The target is a DUF1492 domain-containing protein from Coprobacillaceae.

Target sequence: MKNIMALTFRQKQEVLEQIFREYRRDKFNLKRLENKNFYPELNYGIVREGKQGYQSGKSKIEHYVEKKEELENKIDMFEEIVALLSEENQKIIIHEFMNQAPNNWWMDYYSRSTYYRMKSRAMEELLFYLNL

Starting nanobody, numbered sequentially along the chain: QVQLQESGGGLVQAGGSLRLSCAASGSTFPIVLMGWYRQAPGKEREQVAGILLADITEYADSVKGRFTISRDNDTVYLQMNSLKPEDTAVYYCAALPLLSPRGSDGYAYWGQGTQVTVSS

Structure prediction before any mutation:
């Protein structure tokens, strides 16, 4: 596995699909965390009822902040890598792997053979910046 | 810091089987490549098998058809069948998390190793 560029088109696509599945899961988890984040029981539970921190070492707010920052940093680093791609290649990667684009979004613009060549180059550039 | 813990090594008769396991912990990013290396006394360390995402596998010629690498999340396995005395070595687990710097062998983290001894 020292030369990932020796993989077939389908193999490169499958590898990237699994990497982006993790990214989409992280995005979903961050959204869920933000929806729970500052409403009332976290902000008022530590001091209001005379409770001392109910877990040794960290409050609920500290744990929440650390978890949120970890996810944010992970997502941001991944998105920065995608932003290193050429503008053309970014568009392809975003439509094919990051967003829920229709399977044939490109057909009004390109032939199948042209598009798959473009997609192959986009995947290879991304794999290069992922250090794969 | 990613930590790798091997298990399953031991002594076995020629023709026998062993299954090695290696659990990875502490990785923030997905582990994209896991593998097994071995080093016999007086020899250089060599790759035995590797598994990339999407279950894409690679084997050393000396173990093809006898060894099978597999993976479940962050745990990698090596099923070793039809063992020969020349398979005697310390077996090392290796891993590459996404965005980690790669060493010269293509991996970032290594386990402590587990001894496999195949008697004739």
């Amino acid at each position: 596995m020292k030369n990932i560029m020796a993989l077939t088109f389908r193999q490169k696509q499958e590898v990237l699909e699994q990497i982006f599945r993790e990214y989409r899961r992280d995005k979903f988890n961050l959204k869920r965390l933000e929806n729970k984040n500052f409403y009332p029981e976290l902000n008022y539970g530590i001091v209001r009822e005379g409770k001392q921190g109910y877990q040794s070492g960290k409050s609920k707010i500290e744990h929440y902040v650390e978890k949120k920052e970890e996810l944010e940093n992970k997502i941001d680093m991944f998105e920065e890598i995608v932003a290193l791609l050429s503008e053309e290649n970014q568009k392809i990667i975003i439509h094919e792997f990051m967003n829920q684009a229709p399977n044939n979004w490109w057909m009004d613009y390109y032939s199948r053979s042209t598009y798959y060549r473009m997609k192959s180059r986009a995947m290879e550039e991304l794999l290069f910046y992922l250090n794969l | 810091q990613v930590q790798l813990q091997e298990s399953g090594g031991g002594l076995v008769q020629a023709g026998g089987s062993l299954r090695l396991s290696c659990a990875a912990s502490g990785s923030t990013f997905p582990i994209v490549l896991m593998g097994w290396y071995r080093q016999a006394p007086g020899k250089e360390r060599e790759q035995v098998a590797g598994i990339l995402l999407a279950d894409i596998t690679e084997y050393a010629d000396s173990v093809k058809g006898r060894f099978t690498i597999s993976r479940d999340n962050d745990t990698v396995y090596l099923q070793m069948n039809s063992l020969k005395p020349e398979d005697t070595a310390v077996y090392y687990c290796a891993a590459l998390p996404l965005l980690s710097p790669r060493g010269s062998d293509g991996y970032a983290y290594w386990g402590q190793g587990t001894q496999v001894t195949v008697s004739s």

All structures and binding outcomes here are computed predictions, and none comes from an experiment.

The first variant combines binder mutations L52I in CDR2 and S100G in CDR3. L52 rests on the target's I4 and V15, while the S100 backbone hydrogen-bonds to target N131. Predicted affinity falls sharply. G100 keeps that bond, but I52 trades V15 for target M1 and L7, and binder V32 and L53 lose target I19. Branching near the backbone may unsettle CDR2, or glycine may loosen CDR3.

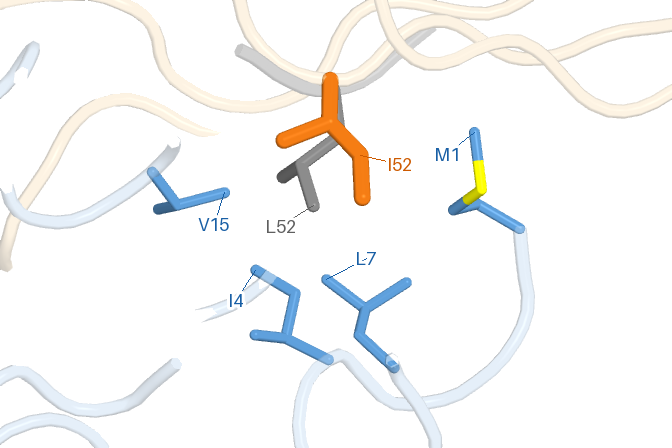
L52I beside target M1, I4, L7 and V15, with the old side chain gray, the new one orange and target residues blue. The close-ups each come from a single predicted structure, whose polar contacts are dashed; only those that persist from model to model count as bonds in the text.

In CDR1, F29M replaces a ring lying against target K74 and M77. Predicted affinity holds about level, and the starting design remains the parent sequence. Methionine keeps only K74, suggesting that neither the ring nor its M77 contact is essential.

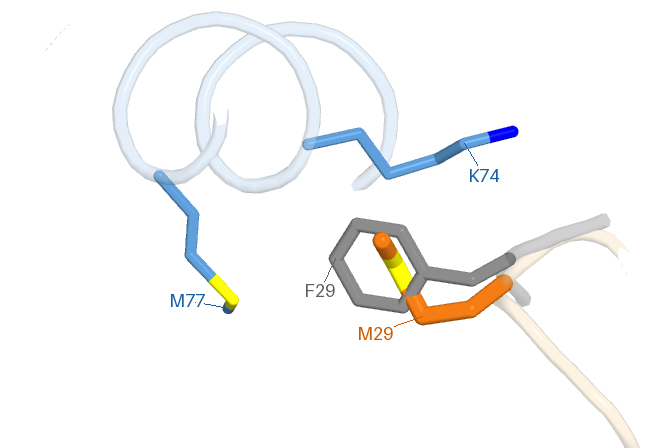
F29M with target K74 and M77.

L53F changes a CDR2 leucine that contacts V15, Q18 and I19 on a target helix. Predicted affinity rises, making this variant the parent sequence. Phenylalanine sits on Q18 and I19, while binder R102 loses its hydrogen bond to target N131. The contacts show no obvious gain, but a broad ring may cover this partly nonpolar surface better.

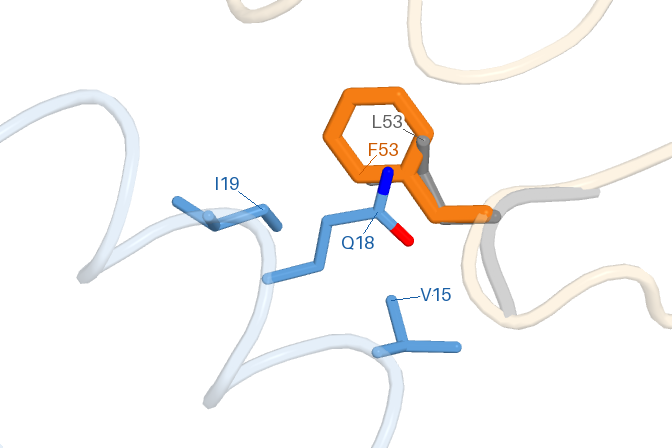
L53F with target V15, Q18 and I19.

The CDR3 mutation L98I alters a side chain bridging target I19 and L130. Here predicted affinity falls. Isoleucine keeps L130 and reaches target F78 and L132, but gives up I19. Since the two residues are isomers, shape probably matters as well as hydrophobicity.

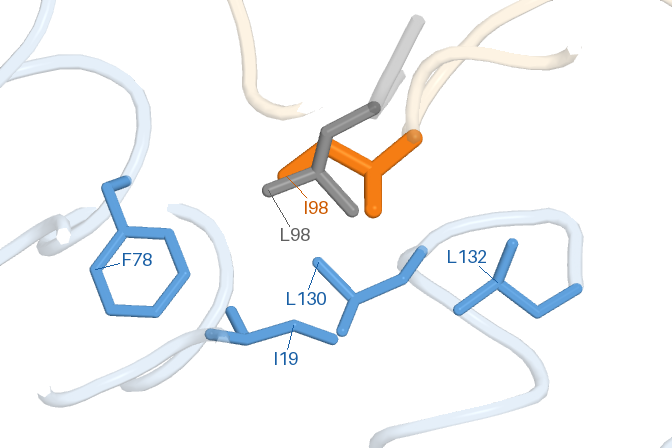
L98I with target I19, F78, L130 and L132.

The next variant pairs A54L with L98P. Binder A54 nestles against target E14 and V15, its backbone hydrogen-bonded to Q18, and binder L98 spans target I19 and L130. The result is a steep fall in predicted affinity. L54 makes no lasting contact, and P98 exchanges I19 for target L132. Leucine may be too bulky at 54, and proline too short or rigid at 98.

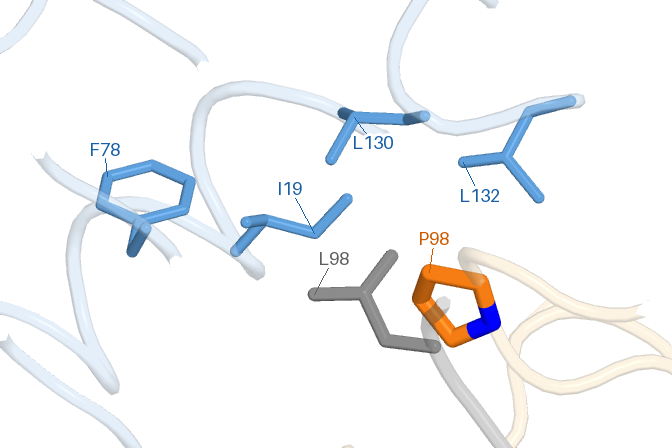
L98P with target I19, F78, L130 and L132.

L52R puts a charge where the binder's leucine touches target M1 and V15. Predicted affinity falls. Arginine stays on M1 and hydrogen-bonds to the backbone of target K2, but leaves V15. The polar bond apparently cannot repay the lost nonpolar packing.

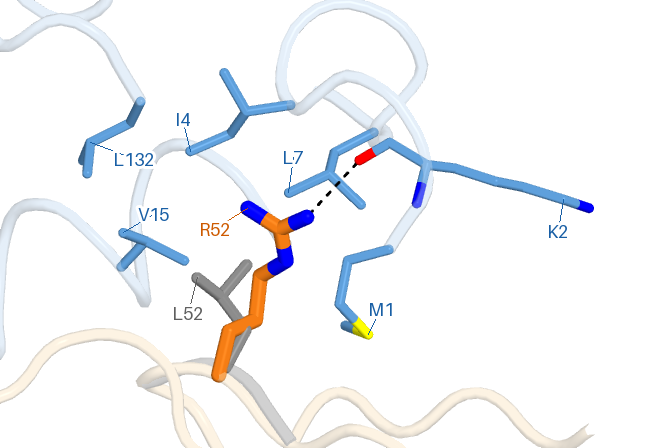
L52R with target M1, K2, I4, L7, V15 and L132.

A54K lengthens the binder alanine that meets target E14, V15 and Q18. This brings a fall in predicted affinity. Despite the nearby acidic E14, lysine finds no steady partner, and the backbone bond to Q18 disappears. As with leucine, a larger side chain seems to prevent a close approach to the helix.

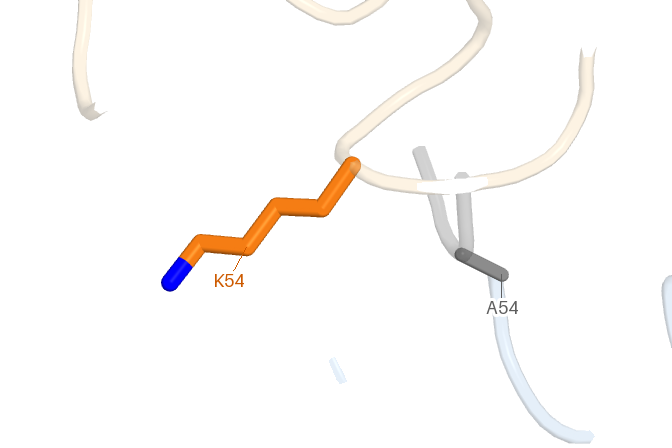
A54K, with the earlier binder overlaid on the new pose and no target residue near enough to draw.

L96G and L99S shrink two CDR3 leucines. L96 only grazes target L132, whereas L99 lies across target M77, I81 and L130. Predicted affinity falls heavily, and the variant cannot be placed reliably on the target. Losing the hydrophobic anchor at 99 is a plausible cause, though glycine could also destabilize the loop.

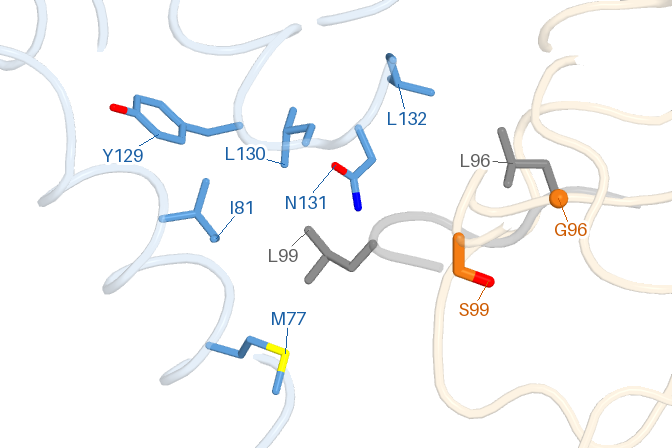
L99S and L96G overlaid on the parent's pose, with target M77, I81, Y129, L130, N131 and L132.

L99R changes only the binder leucine on target M77, I81 and L130. Predicted affinity falls. Arginine retains I81, and the residue hydrogen-bonds to the backbones of target Y129 and L130, but M77 is lost and binder T28 and F29 release target K74. This oily patch probably suits a nonpolar side chain better.

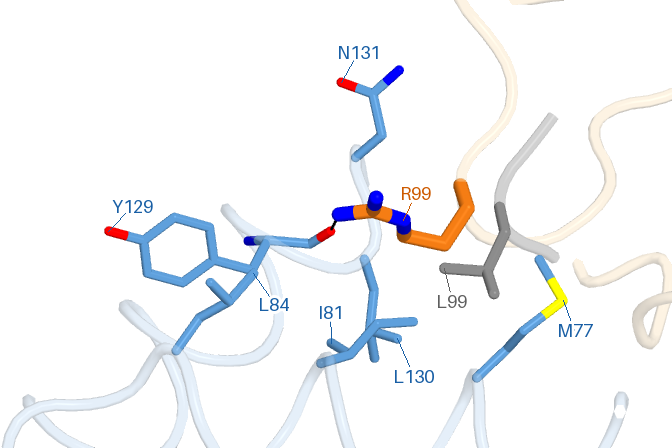
L99R with target M77, I81, L84, Y129, L130 and N131.

F29Y and E58I come together, altering the CDR1 ring on target K74 and M77 and a CDR2 glutamate against target M1. The pair makes predicted affinity fall. Y29 holds only K74, and I58 leaves M1 to brush target N3. Methionine at 29 gave up M77 without apparent cost, so the added hydroxyl or the missing glutamate is a likelier cause.

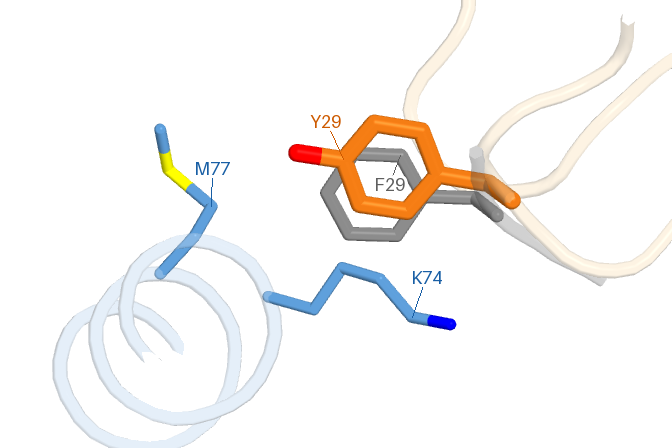
F29Y with target K74 and M77.

F53Y with A54P changes adjacent binder residues: the ring on target Q18 and I19, and the alanine on target E14, V15 and Q18. Predicted affinity falls a long way, with no dependable pose. Proline lacks a backbone NH and restricts the loop, which could break the bond to Q18, though the tyrosine hydroxyl may also contribute.

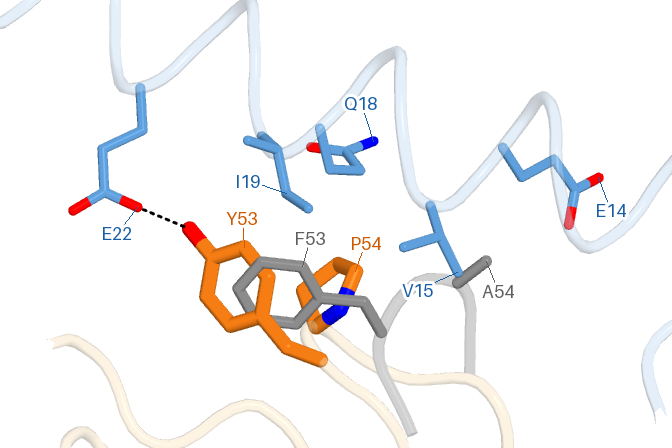
F53Y and A54P with target E14, V15, Q18, I19 and E22.

P30V and P101Q replace binder prolines, one resting on target E22 and the other just reaching target N131. Predicted affinity is essentially unchanged, and the parent sequence stays. The new residues make the same contacts, so neither proline ring appears necessary.

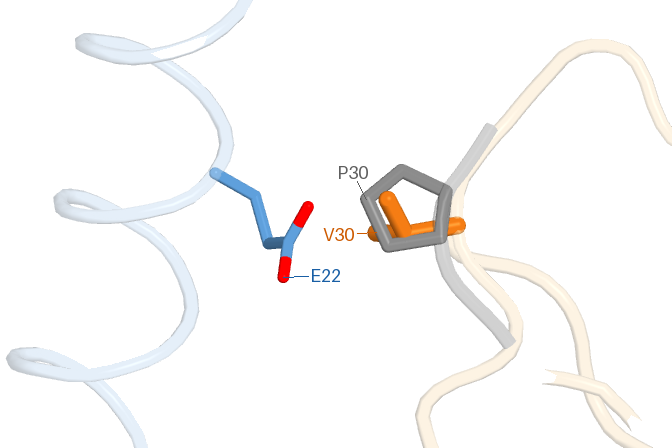
P30V with target E22.

Next come T28W and L98S. Binder T28 touches target E70 and K74, bonding to K74 through its backbone, while binder L98 contacts target I19 and L130. There is a large fall in predicted affinity, and no trustworthy pose emerges. Serine probably leaves a gap among nonpolar residues, and tryptophan may crowd the edge of the interface.

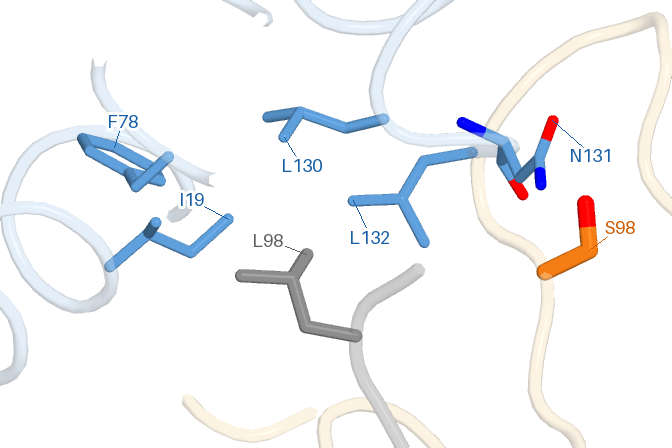
L98S overlaid on the parent's pose, with target I19, F78, L130, N131 and L132.

G50A and Y59M alter CDR2 positions with no stable target contact. Predicted affinity rises, and both mutations enter the parent sequence. Both new residues lightly touch target M1, and A50 also grazes I4. Binder L33 moves to target I4, Q47 to M1 and L52 to M5, but the same shifts accompanied A54K, so they cannot explain the gain alone. Alanine may steady the strand or fill a small gap, although neither mutation is tested separately.

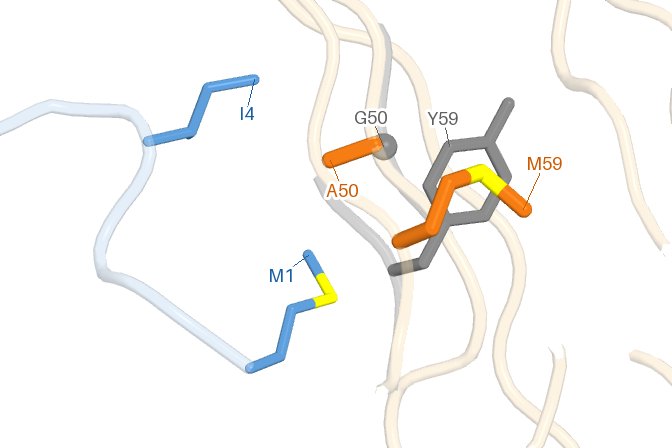
G50A and Y59M with target M1 and I4.

I51H and M59F change binder residues that only skim target I4 and M1, respectively. Predicted affinity stays about where it was, and neither is kept. The replacements touch the target just as lightly, suggesting that these side chains contribute little directly.

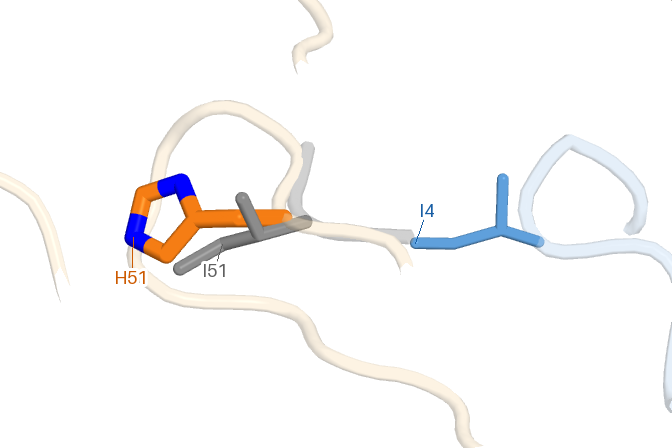
I51H with target I4.

F29Q and A50I replace the binder's ring on target K74 and M77 and its alanine near target M1 and I4. Predicted affinity falls markedly. Q29 keeps only K74, I50 presses on target M5, and the pose shifts, with binder Q47 and E58 losing target M1. Isoleucine may overfill the space at 50, though a polar residue at 29 could share responsibility.

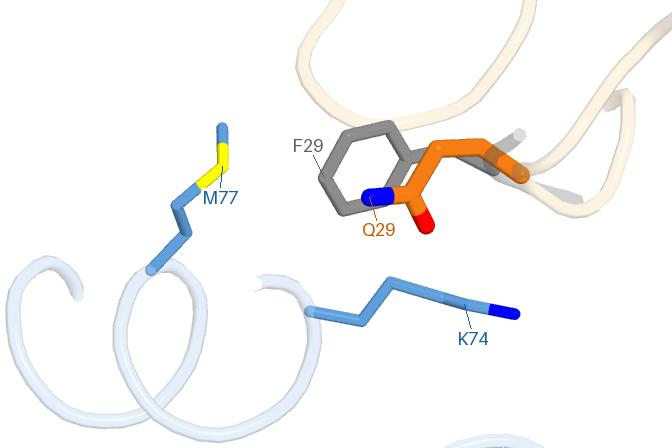
F29Q with target K74 and M77.

T28I and F53V change the binder threonine whose backbone bonds to target K74 and the ring now covering target V15, Q18, I19 and E22. With these, predicted affinity falls. I28 preserves its bond, but V53 reaches only V15 and Q18, and binder A54 loses its bond to Q18. Reduced coverage of the helix is the likelier explanation, though it is not isolated.

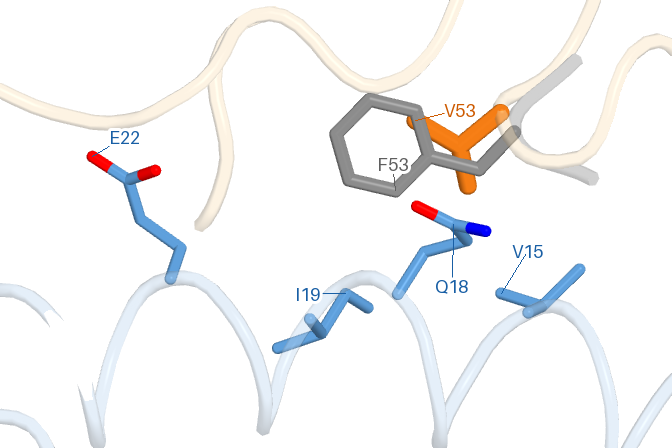
F53V with target V15, Q18, I19 and E22.

The best design carries G50A, L53F and Y59M, with higher predicted affinity than the start and a confidently modelled interface.

Final sequence: QVQLQESGGGLVQAGGSLRLSCAASGSTFPIVLMGWYRQAPGKEREQVAAILFADITEMADSVKGRFTISRDNDTVYLQMNSLKPEDTAVYYCAALPLLSPRGSDGYAYWGQGTQVTVSS

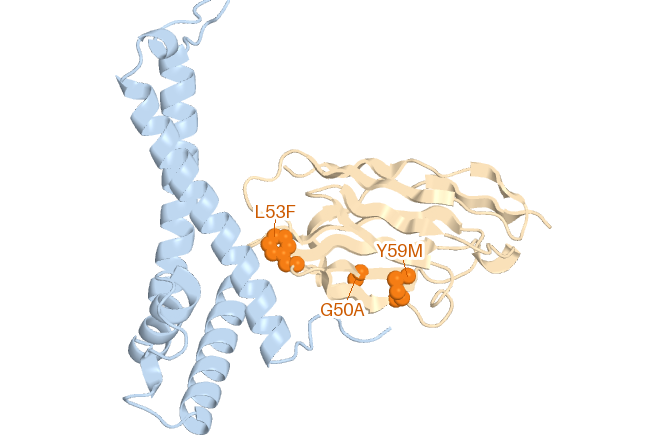
The final complex, with the target pale blue, the binder pale orange and the mutated side chains as orange spheres.

The predictions favor well-fitted nonpolar side chains in CDR2 and CDR3. Phenylalanine at binder position 53 covers the target helix from V15 to E22, and a small alanine at 54 leaves its backbone free to bond with target Q18. Leucine is favored at 52, against target I4, M5, L7 and V15; at 98, between target I19 and L130; and at 99, on target M77, I81 and L130.

Near the target's N-terminus, the predictions favor A50 together with M59 on the binder, and give no reason to replace its E58. Backbone bonds from binder 28 to target K74 and from binder 100 to target N131 complete the interface. Position 29 accepts phenylalanine or methionine, and 30, 51, 59 and 101 appear tolerant.

The changes to avoid, by these predictions, are arginine at 52 or 99, lysine at 54 and isoleucine at 98. Bulk at 50, leucine or proline at 54, valine at 53 and shortened side chains at 98 or 99 also look unfavorable, though that evidence comes only from paired mutations.